Substitutions in a nanobody designed against a bacterial DUF2442 domain-containing protein

The target was a bacterial DUF2442 domain-containing protein.

Target sequence: MNHPIYQVRAVEIVEPYTLRVRFTDNTEQVVYLKPVLAGELYGPLLDLKLFNQVAVDSEIRTVVWPNGADFDPATLHDWPQHKDAFAARAREWERISA

Starting nanobody, numbered sequentially along the chain: DVQLVESGGGLVQPGGSLRLSCAASGFTFSIYSMGWFRQAPGKEREFIGAIHRKRDIEYYAVSEKGRFTISRDNSKNTLYLQMNSLRPEDTAVYYCAAGLGLLELLLGLIVNAYWGQGTLVTVSS

Structure prediction before any mutation:
């Protein structure tokens, strides 16, 4: 298996729907997540009251929300490479699920 | 060494049922969300459903709702797919996948997931 494994050390909200994610390898990434917040689990995060409760789960070492939503650390680490594809698939998934 | 091994595939008549299993090893099963996908010859890989790492929360493709049930047993490191009311269109190789993020499985963006080798399901009279 040849995909990267990253671990999140810290998360900070820097703008609405926008996280600064710091990793244990001393890198960081700023991710704007609104375009991917769709469906039964991730759609509720459009409410900033819920979005702003994001935390790092020490067991899985990534960001989680109280309702169980999460992200793969590698996806966050390389967010610029993934954001457009994820946004497109979220729009498609929301259309199919409607 | 990470391994996902699907089993339970085979030949079944239309209207029949099958239960697939996916045995996992080489990683901490309880922290991974799990999904089922399938690929028919000449078609793109298709999402069937996913189950959350620590919650009894399942998500299914709209087209498969009501016929398929995903479950997991963390004590046995095993993911299951119960398929009922099978149709010839369900003929495909069925794959399990494991990911640290549920969204990636739900959207079918699988670059950061572990995959099994697949088990063939043939629905034919």

All structures and binding outcomes described here were computed predictions, not measurements.

Design 1 changed binder tyrosine 59 to valine and leucine 106 to phenylalanine, and predicted affinity was essentially unchanged from the parent, meaning the best sequence so far. Tyr59 had rested against target Leu41, a contact the shorter valine gave up. Phe106 kept the leucine's contact with target Trp93 and also reached Ala38, Gly39 and Tyr42. The loss and gain may have offset each other, and the starting sequence remained the parent.

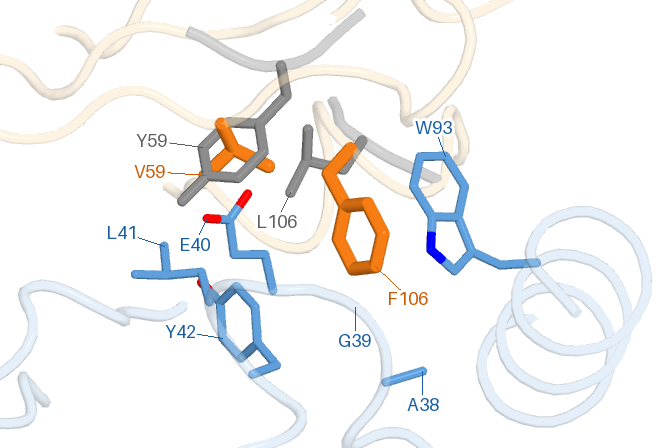
Tyrosine 59 to valine and leucine 106 to phenylalanine, with old side chains in gray, new ones in orange and target residues, including Leu41, Tyr42 and Trp93, in blue. Each close-up shows one of several predicted models, with close polar atoms joined by dashes; some don't hold up in repeat predictions, and the text doesn't count them.

Design 2, histidine 52 to leucine in CDR2, was predicted to bind worse. His52 had donated a hydrogen bond to the backbone of target Gly68, whereas leucine could only lie against that residue. Binder Arg55 also lost its hydrogen bond to the backbone of target Pro66, suggesting that this target loop was better served by polar partners.

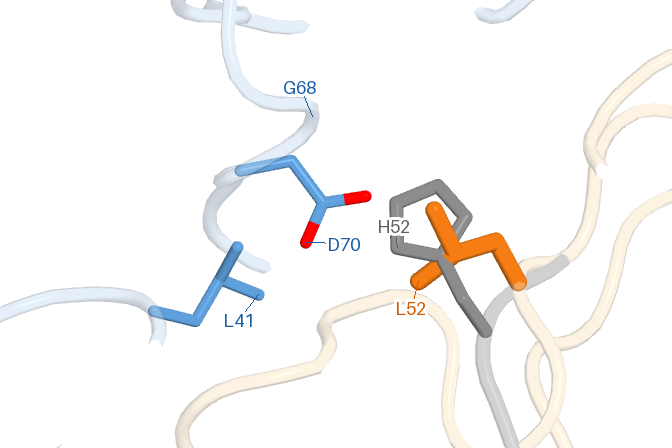
Histidine 52 to leucine, with target Leu41, Gly68 and Asp70.

Design 3 combined arginine 53 to asparagine with leucine 106 to phenylalanine and came out behind in the prediction. Arg53, in CDR2, had formed a salt bridge with target Asp70 and lain against Ile60. The short, neutral asparagine lost the bridge and only grazed Ile60, while Phe106 contacted target Tyr42 in place of Trp93. Losing the charge pair was a plausible cause, although the design did not separate the substitutions.

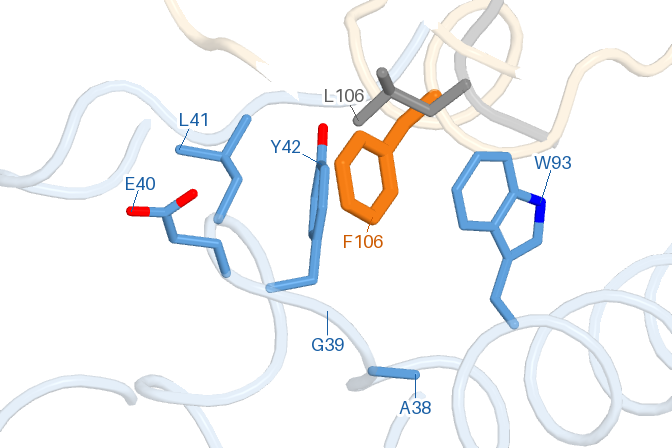
Leucine 106 to phenylalanine, with target Ala38 through Tyr42 and Trp93.

In design 4, arginine 53 to tyrosine decreased predicted affinity. The ring preserved packing against target Ile60 but could not replace the salt bridge to Asp70, and some CDR3 packing was also lost. Together with the asparagine result, this suggested that the positive charge at position 53 mattered.

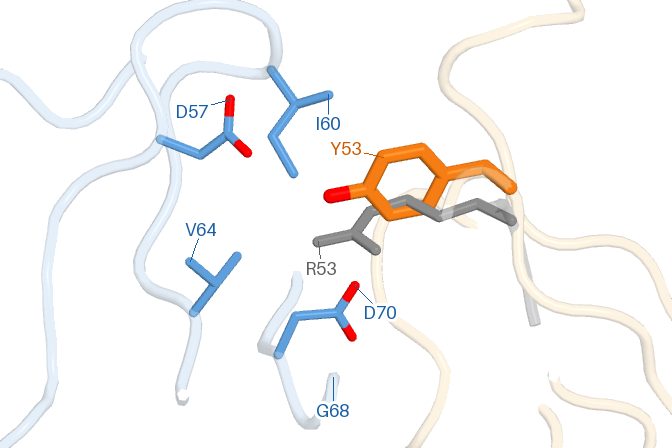
Arginine 53 to tyrosine, with target Asp57, Ile60 and Asp70.

Design 5, alanine 113 to glycine in CDR3, was computed to be favorable. Ala113 had only brushed target His3, and glycine made no persistent contact. Elsewhere, binder Val111 gained packing against target Ala74 and Phe86, and binder His52 gained a hydrogen bond to target Asp70, while binder Ile31, Leu100 and Asn112 lost some packing. Removing the methyl group may have let the loop settle more comfortably. This design became the parent.

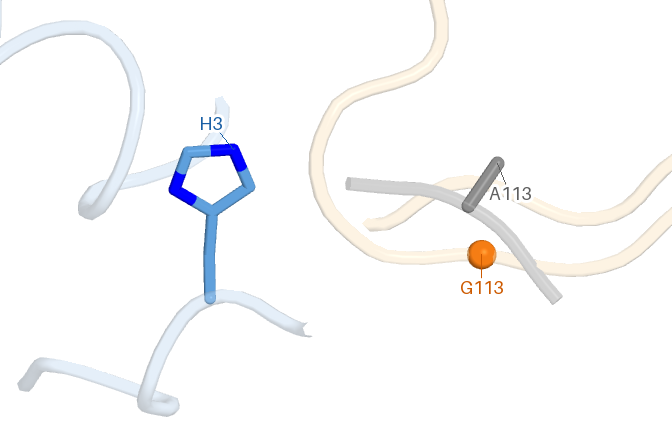
Alanine 113 to glycine, with target His3.

Design 6 changed asparagine 112 to glycine and was level with the parent in the prediction. Asn112 had contacted target His3 and formed hydrogen bonds with Asp72 and the backbone of Pro4. Glycine retained only the bond from its own backbone to Asp72. The side-chain bonds apparently brought little net benefit, as can happen when polar groups must first shed water. The parent was kept.

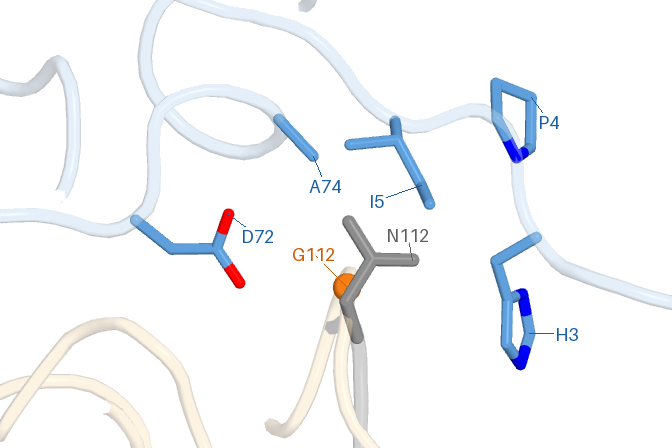
Asparagine 112 to glycine, with target His3, Pro4 and Asp72.

Design 7 paired valine 111 to proline with asparagine 112 to glycine, and predicted affinity increased. Pro111 kept the valine's contacts with target His82 and Phe86 but not Ala74, and Gly112 touched the target only lightly. Binder Ile31 and Leu100 regained target Ile60 and Pro73, respectively, and binder Glu104 settled against target Thr75. Since Gly112 alone had been neutral, the gain seemed to require proline, perhaps to restrain a turn that the adjacent glycine accommodated. Proline was not tested alone, and both substitutions were carried forward.

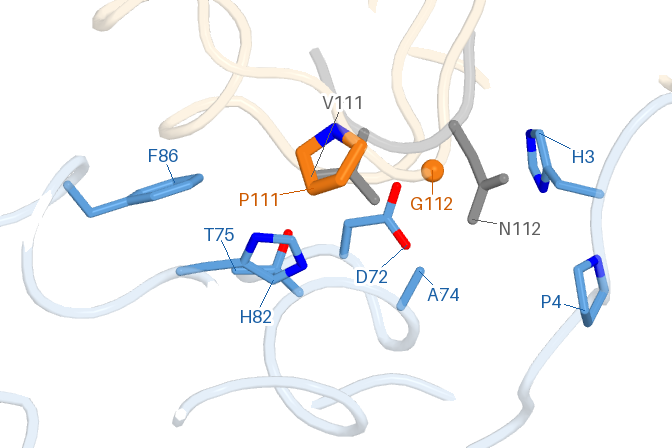
Valine 111 to proline and asparagine 112 to glycine, with target His3, Asp72, Ala74, His82 and Phe86.

In design 8, leucine 103 to phenylalanine made no appreciable difference to predicted binding. Both CDR3 residues sat against target Val36, Tyr42 and Phe71 and formed a backbone hydrogen bond to Tyr42, with the ring additionally reaching Phe86. This hydrophobic site appeared to accept either side chain, and leucine was retained.

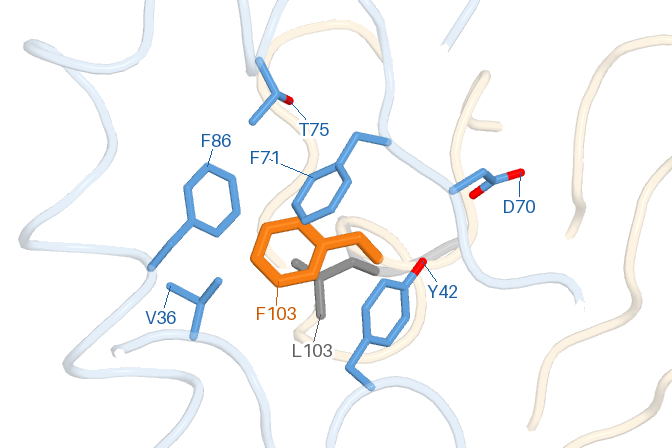
Leucine 103 to phenylalanine, with target Val36, Tyr42, Phe71 and Phe86.

Design 9, leucine 100 to lysine with leucine 109 to glutamine, was predicted to destabilize the complex. Lys100 maintained packing against target Asp72 and Pro73 and added hydrogen bonds to Asp72 and the Ile60 backbone. Leu109 had covered Ala85, Phe86 and Arg89 on a target helix, but glutamine contacted only Phe86. A polar amide probably suited that patch poorly, although a cost from the lysine could not be excluded.

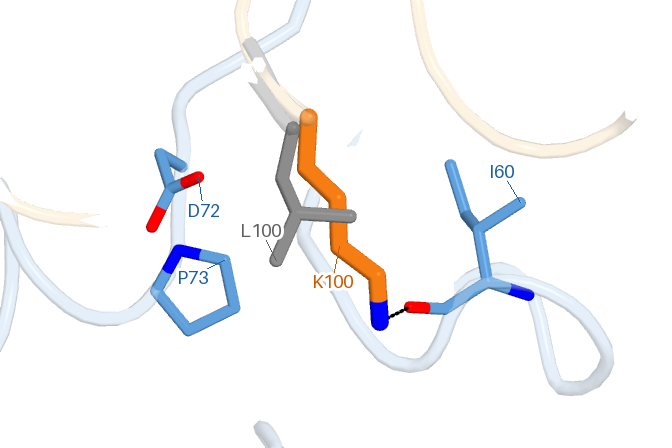
Leucine 100 to lysine, with target Ile60, Asp72 and Pro73.

Design 10 changed glycine 113 to leucine, and predicted affinity decreased sharply. Glycine had been in slight contact with target His3 and Asp72, and leucine merely skimmed His3. Binder Pro111 lost its packing against target Phe86, as did binder Glu104 against target Thr75. With alanine also inferior to glycine, the position seemed to need minimal bulk or glycine's backbone freedom.

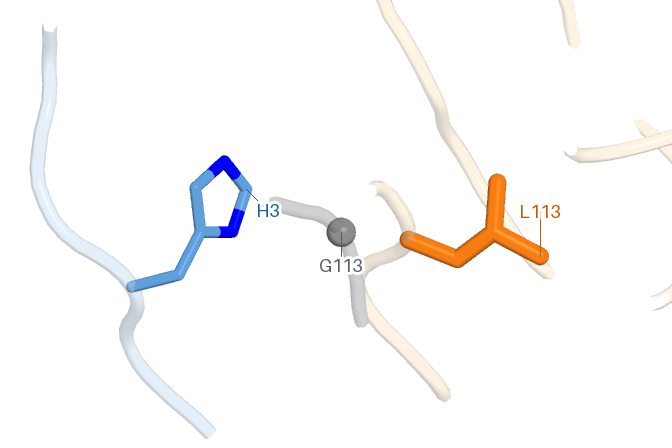
Glycine 113 to leucine, with target His3.

Design 11, leucine 109 to valine, was predicted to bind much worse. Valine retained target Phe86 but lost Ala85 and Arg89, and binder Pro111 also came away from Phe86. Hydrophobicity alone thus appeared insufficient, probably because the side chain had to be long enough to span adjacent turns of the target helix.

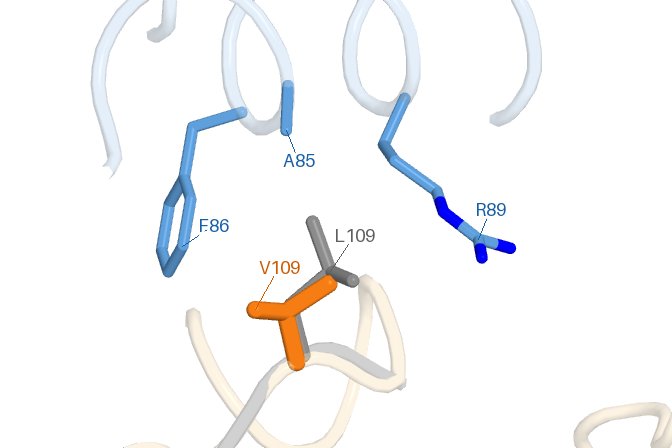
Leucine 109 to valine, with target Ala85, Phe86 and Arg89.

In design 12, glycine 112 to tyrosine was computed to be unfavorable. Where glycine had made only glancing contacts, tyrosine lay against target His3, Pro4, Ala74, Thr75, Asp78 and His82, with side-chain hydrogen bonds to Asp78 and His82. These added contacts did not explain the outcome. Loop strain or the cost of burying polar groups may have outweighed them.

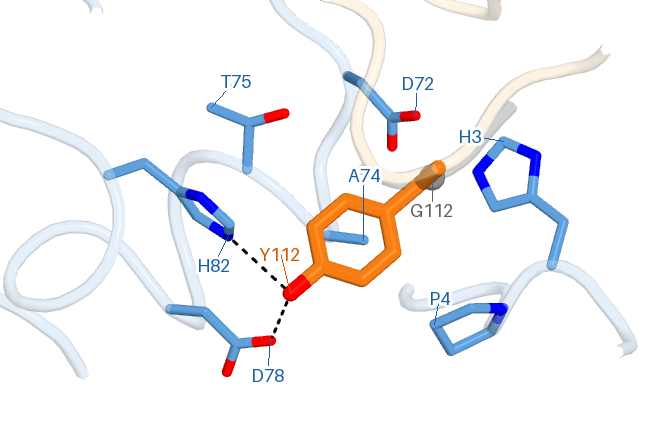
Glycine 112 to tyrosine, with target His3, Pro4, Ala74, Thr75, Asp78 and His82.

Design 13, glycine 26 to valine in CDR1, left predicted affinity about the same. Neither residue made lasting contact with the target, consistent with a position outside the interface. The substitution was not kept.

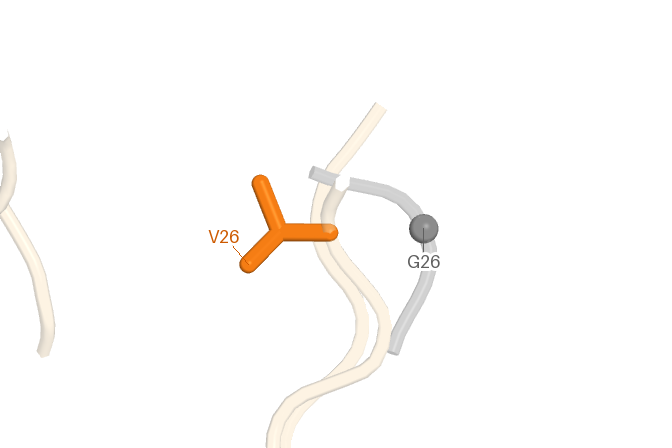
Glycine 26 to valine, with no target residue near enough to be drawn.

Design 14 changed glycine 101 to serine and came out far behind in the prediction. Gly101 had lightly touched target Asp70, Phe71 and Asp72. Serine pressed against this stretch and hydrogen-bonded to the side chain and backbone of Asp70. However, binder Leu103 lost target Val36 while gaining Phe86, and binder Glu104 lost packing against target Asp72 and Thr75. Even a small side chain here may have displaced the neighboring part of CDR3.

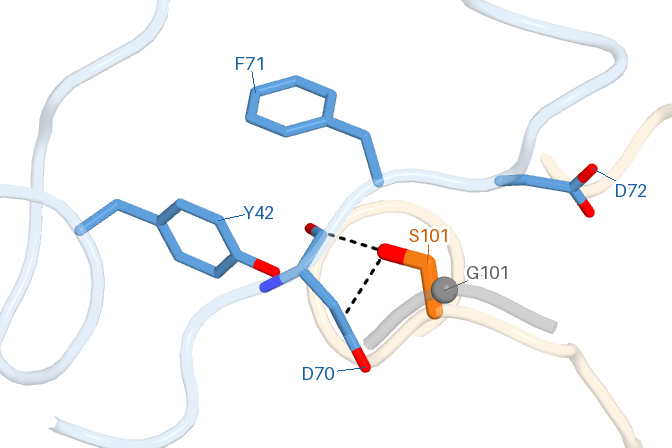
Glycine 101 to serine, with target Tyr42, Asp70, Phe71 and Asp72.

In design 15, tyrosine 114 to valine was predicted to destabilize the complex strongly. Tyr114, at the end of CDR3, had leaned on target His3, whereas valine had no sustained target contact. A broad aromatic ring was probably better able to reach and support the target's N-terminal segment.

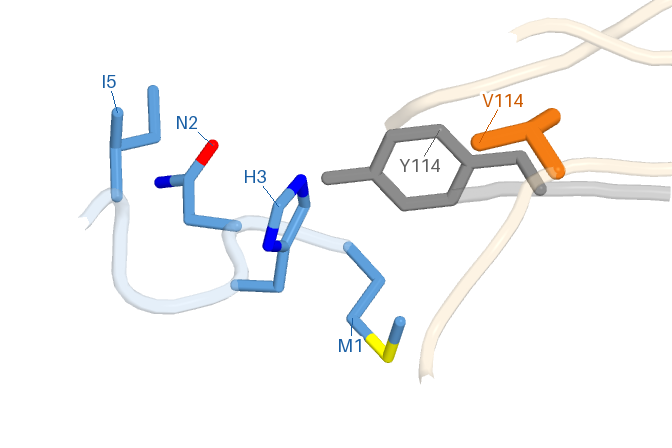
Tyrosine 114 to valine, with target Met1, Asn2, His3 and Ile5.

Design 16 combined arginine 55 to lysine with leucine 102 to glycine and was computed to be highly unfavorable. Position 55 exchanged marginal contacts with target Asn67 and Gly68 for an equally faint one with Pro66. Gly102 kept the backbone hydrogen bond to target Asp70 and added another to Tyr42, but lost the leucine's packing against Leu41. Binder Ile31, Leu100 and Pro111 also lost contacts. A looser CDR3 was a plausible explanation, but neither substitution was tested alone.

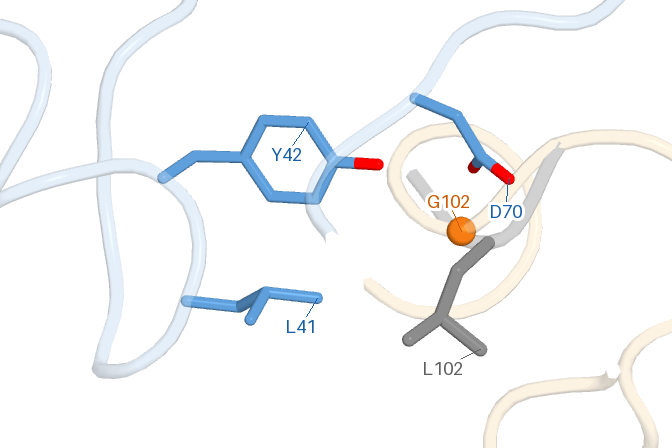
Leucine 102 to glycine, with target Leu41, Tyr42 and Asp70.

Design 17, proline 111 to leucine with tyrosine 114 to arginine, produced a large decrease in predicted affinity. Leu111 kept target His82 and gained His3, Ala74 and Thr75, but left Phe86. Arg114 only grazed target His3 and Ile5. Weaker packing against His3 echoed the valine result at position 114, although removing the proline's restraint could also have contributed.

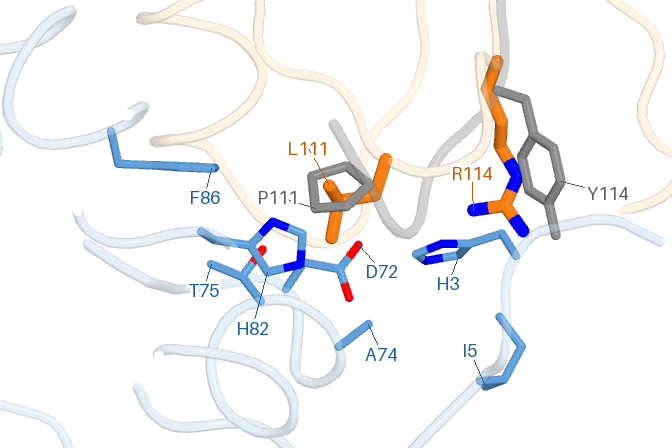
Proline 111 to leucine and tyrosine 114 to arginine, with target His3, Ile5, Ala74, Thr75, His82 and Phe86.

Design 18 changed glycine 99 to serine and was predicted to bind better. Gly99, near the start of CDR3, had made no persistent contact, whereas the serine hydroxyl formed a hydrogen bond with target Asp72. Binder Ile31, Glu104 and Leu106 gained packing against target Glu59, Phe71 and Trp93, respectively, while binder Phe47 lost target Trp93 and binder Leu102 lost target Leu41. A small donor beside the carboxylate plausibly helped, as may the accompanying repacking. This design became the parent.

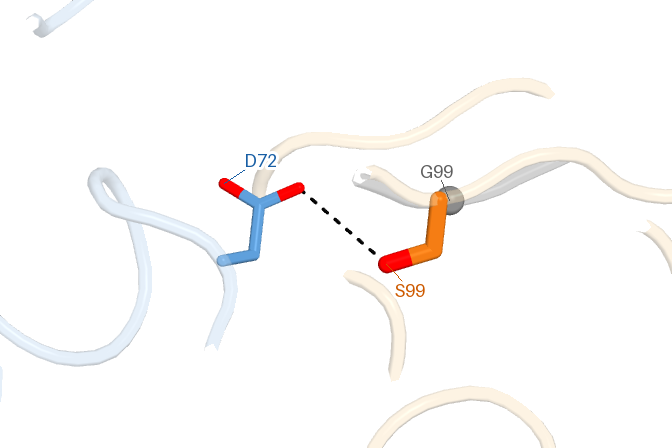
Glycine 99 to serine, with target Asp72.

In design 19, leucine 109 to isoleucine was computed to be roughly neutral, and the parent was retained. Unlike valine and glutamine, isoleucine preserved the contacts with target Ala85, Phe86 and Arg89. Binder Pro111 lost target Phe86 and binder Ser99 lost its bond to target Asp72 without evident penalty, a reason not to credit the serine's benefit to that bond alone.

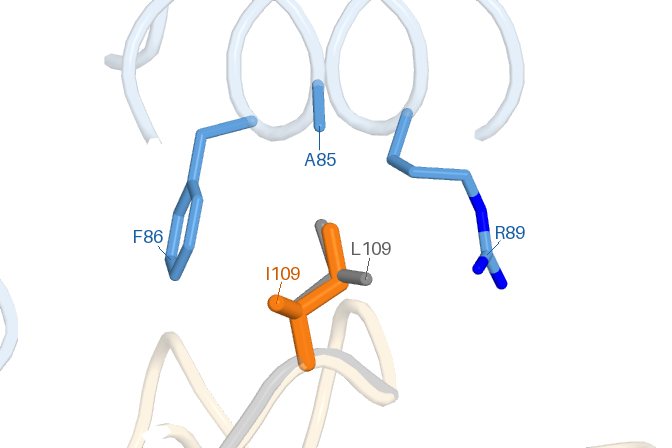
Leucine 109 to isoleucine, with target Ala85, Phe86 and Arg89.

Design 18 was the best overall, carrying glycine 99 to serine, valine 111 to proline, asparagine 112 to glycine and alanine 113 to glycine. It was predicted to bind far better than the starting nanobody, and its interface was modelled with confidence.

Final sequence: DVQLVESGGGLVQPGGSLRLSCAASGFTFSIYSMGWFRQAPGKEREFIGAIHRKRDIEYYAVSEKGRFTISRDNSKNTLYLQMNSLRPEDTAVYYCAASLGLLELLLGLIPGGYWGQGTLVTVSS

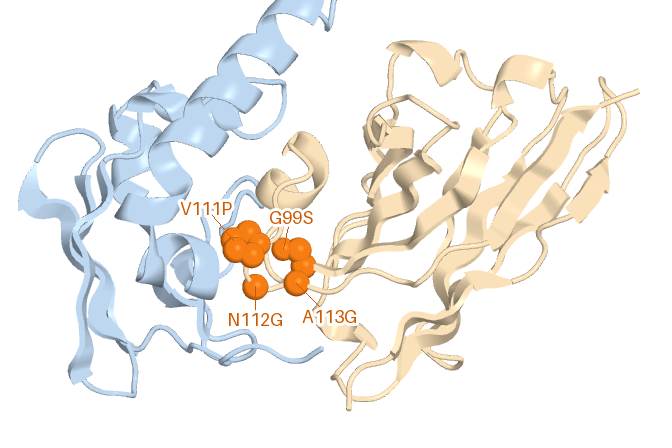
The whole final complex, with the target in pale blue, the binder in pale orange and side chains that differ from the start as orange spheres.

Overall, the predictions favored a binder whose CDR3 covered the target's hydrophobic surfaces. Position 103 accepted leucine or phenylalanine against target Val36, Tyr42 and Phe71, and position 109 accepted leucine or isoleucine against target Ala85, Phe86 and Arg89. Binder Leu106 and Leu107 covered target Trp93, and the aromatic Tyr114 supported target His3. The target's acidic residues and loop backbone were met by complementary polar groups: binder Arg53 paired with target Asp70, binder Lys54 with target Asp57 and Glu59, and binder His52 with the backbone of target Gly68. Binder Ser99 and Glu104, with the backbones of Leu100 and Leu102, supplied hydrogen bonds along the target stretch from Asp70 to Thr75.

The predictions also favored glycine at binder positions 101 and 113, and proline followed by glycine at 111 and 112. They disfavored removing the charge at 53, the hydrogen-bond donor at 52 or the ring at 114, shortening the side chain at 109, and placing a bulky residue at 112 or 113. Added contacts were not sufficient in themselves, since Ser101 and Tyr112 each made new hydrogen bonds and still lowered predicted affinity.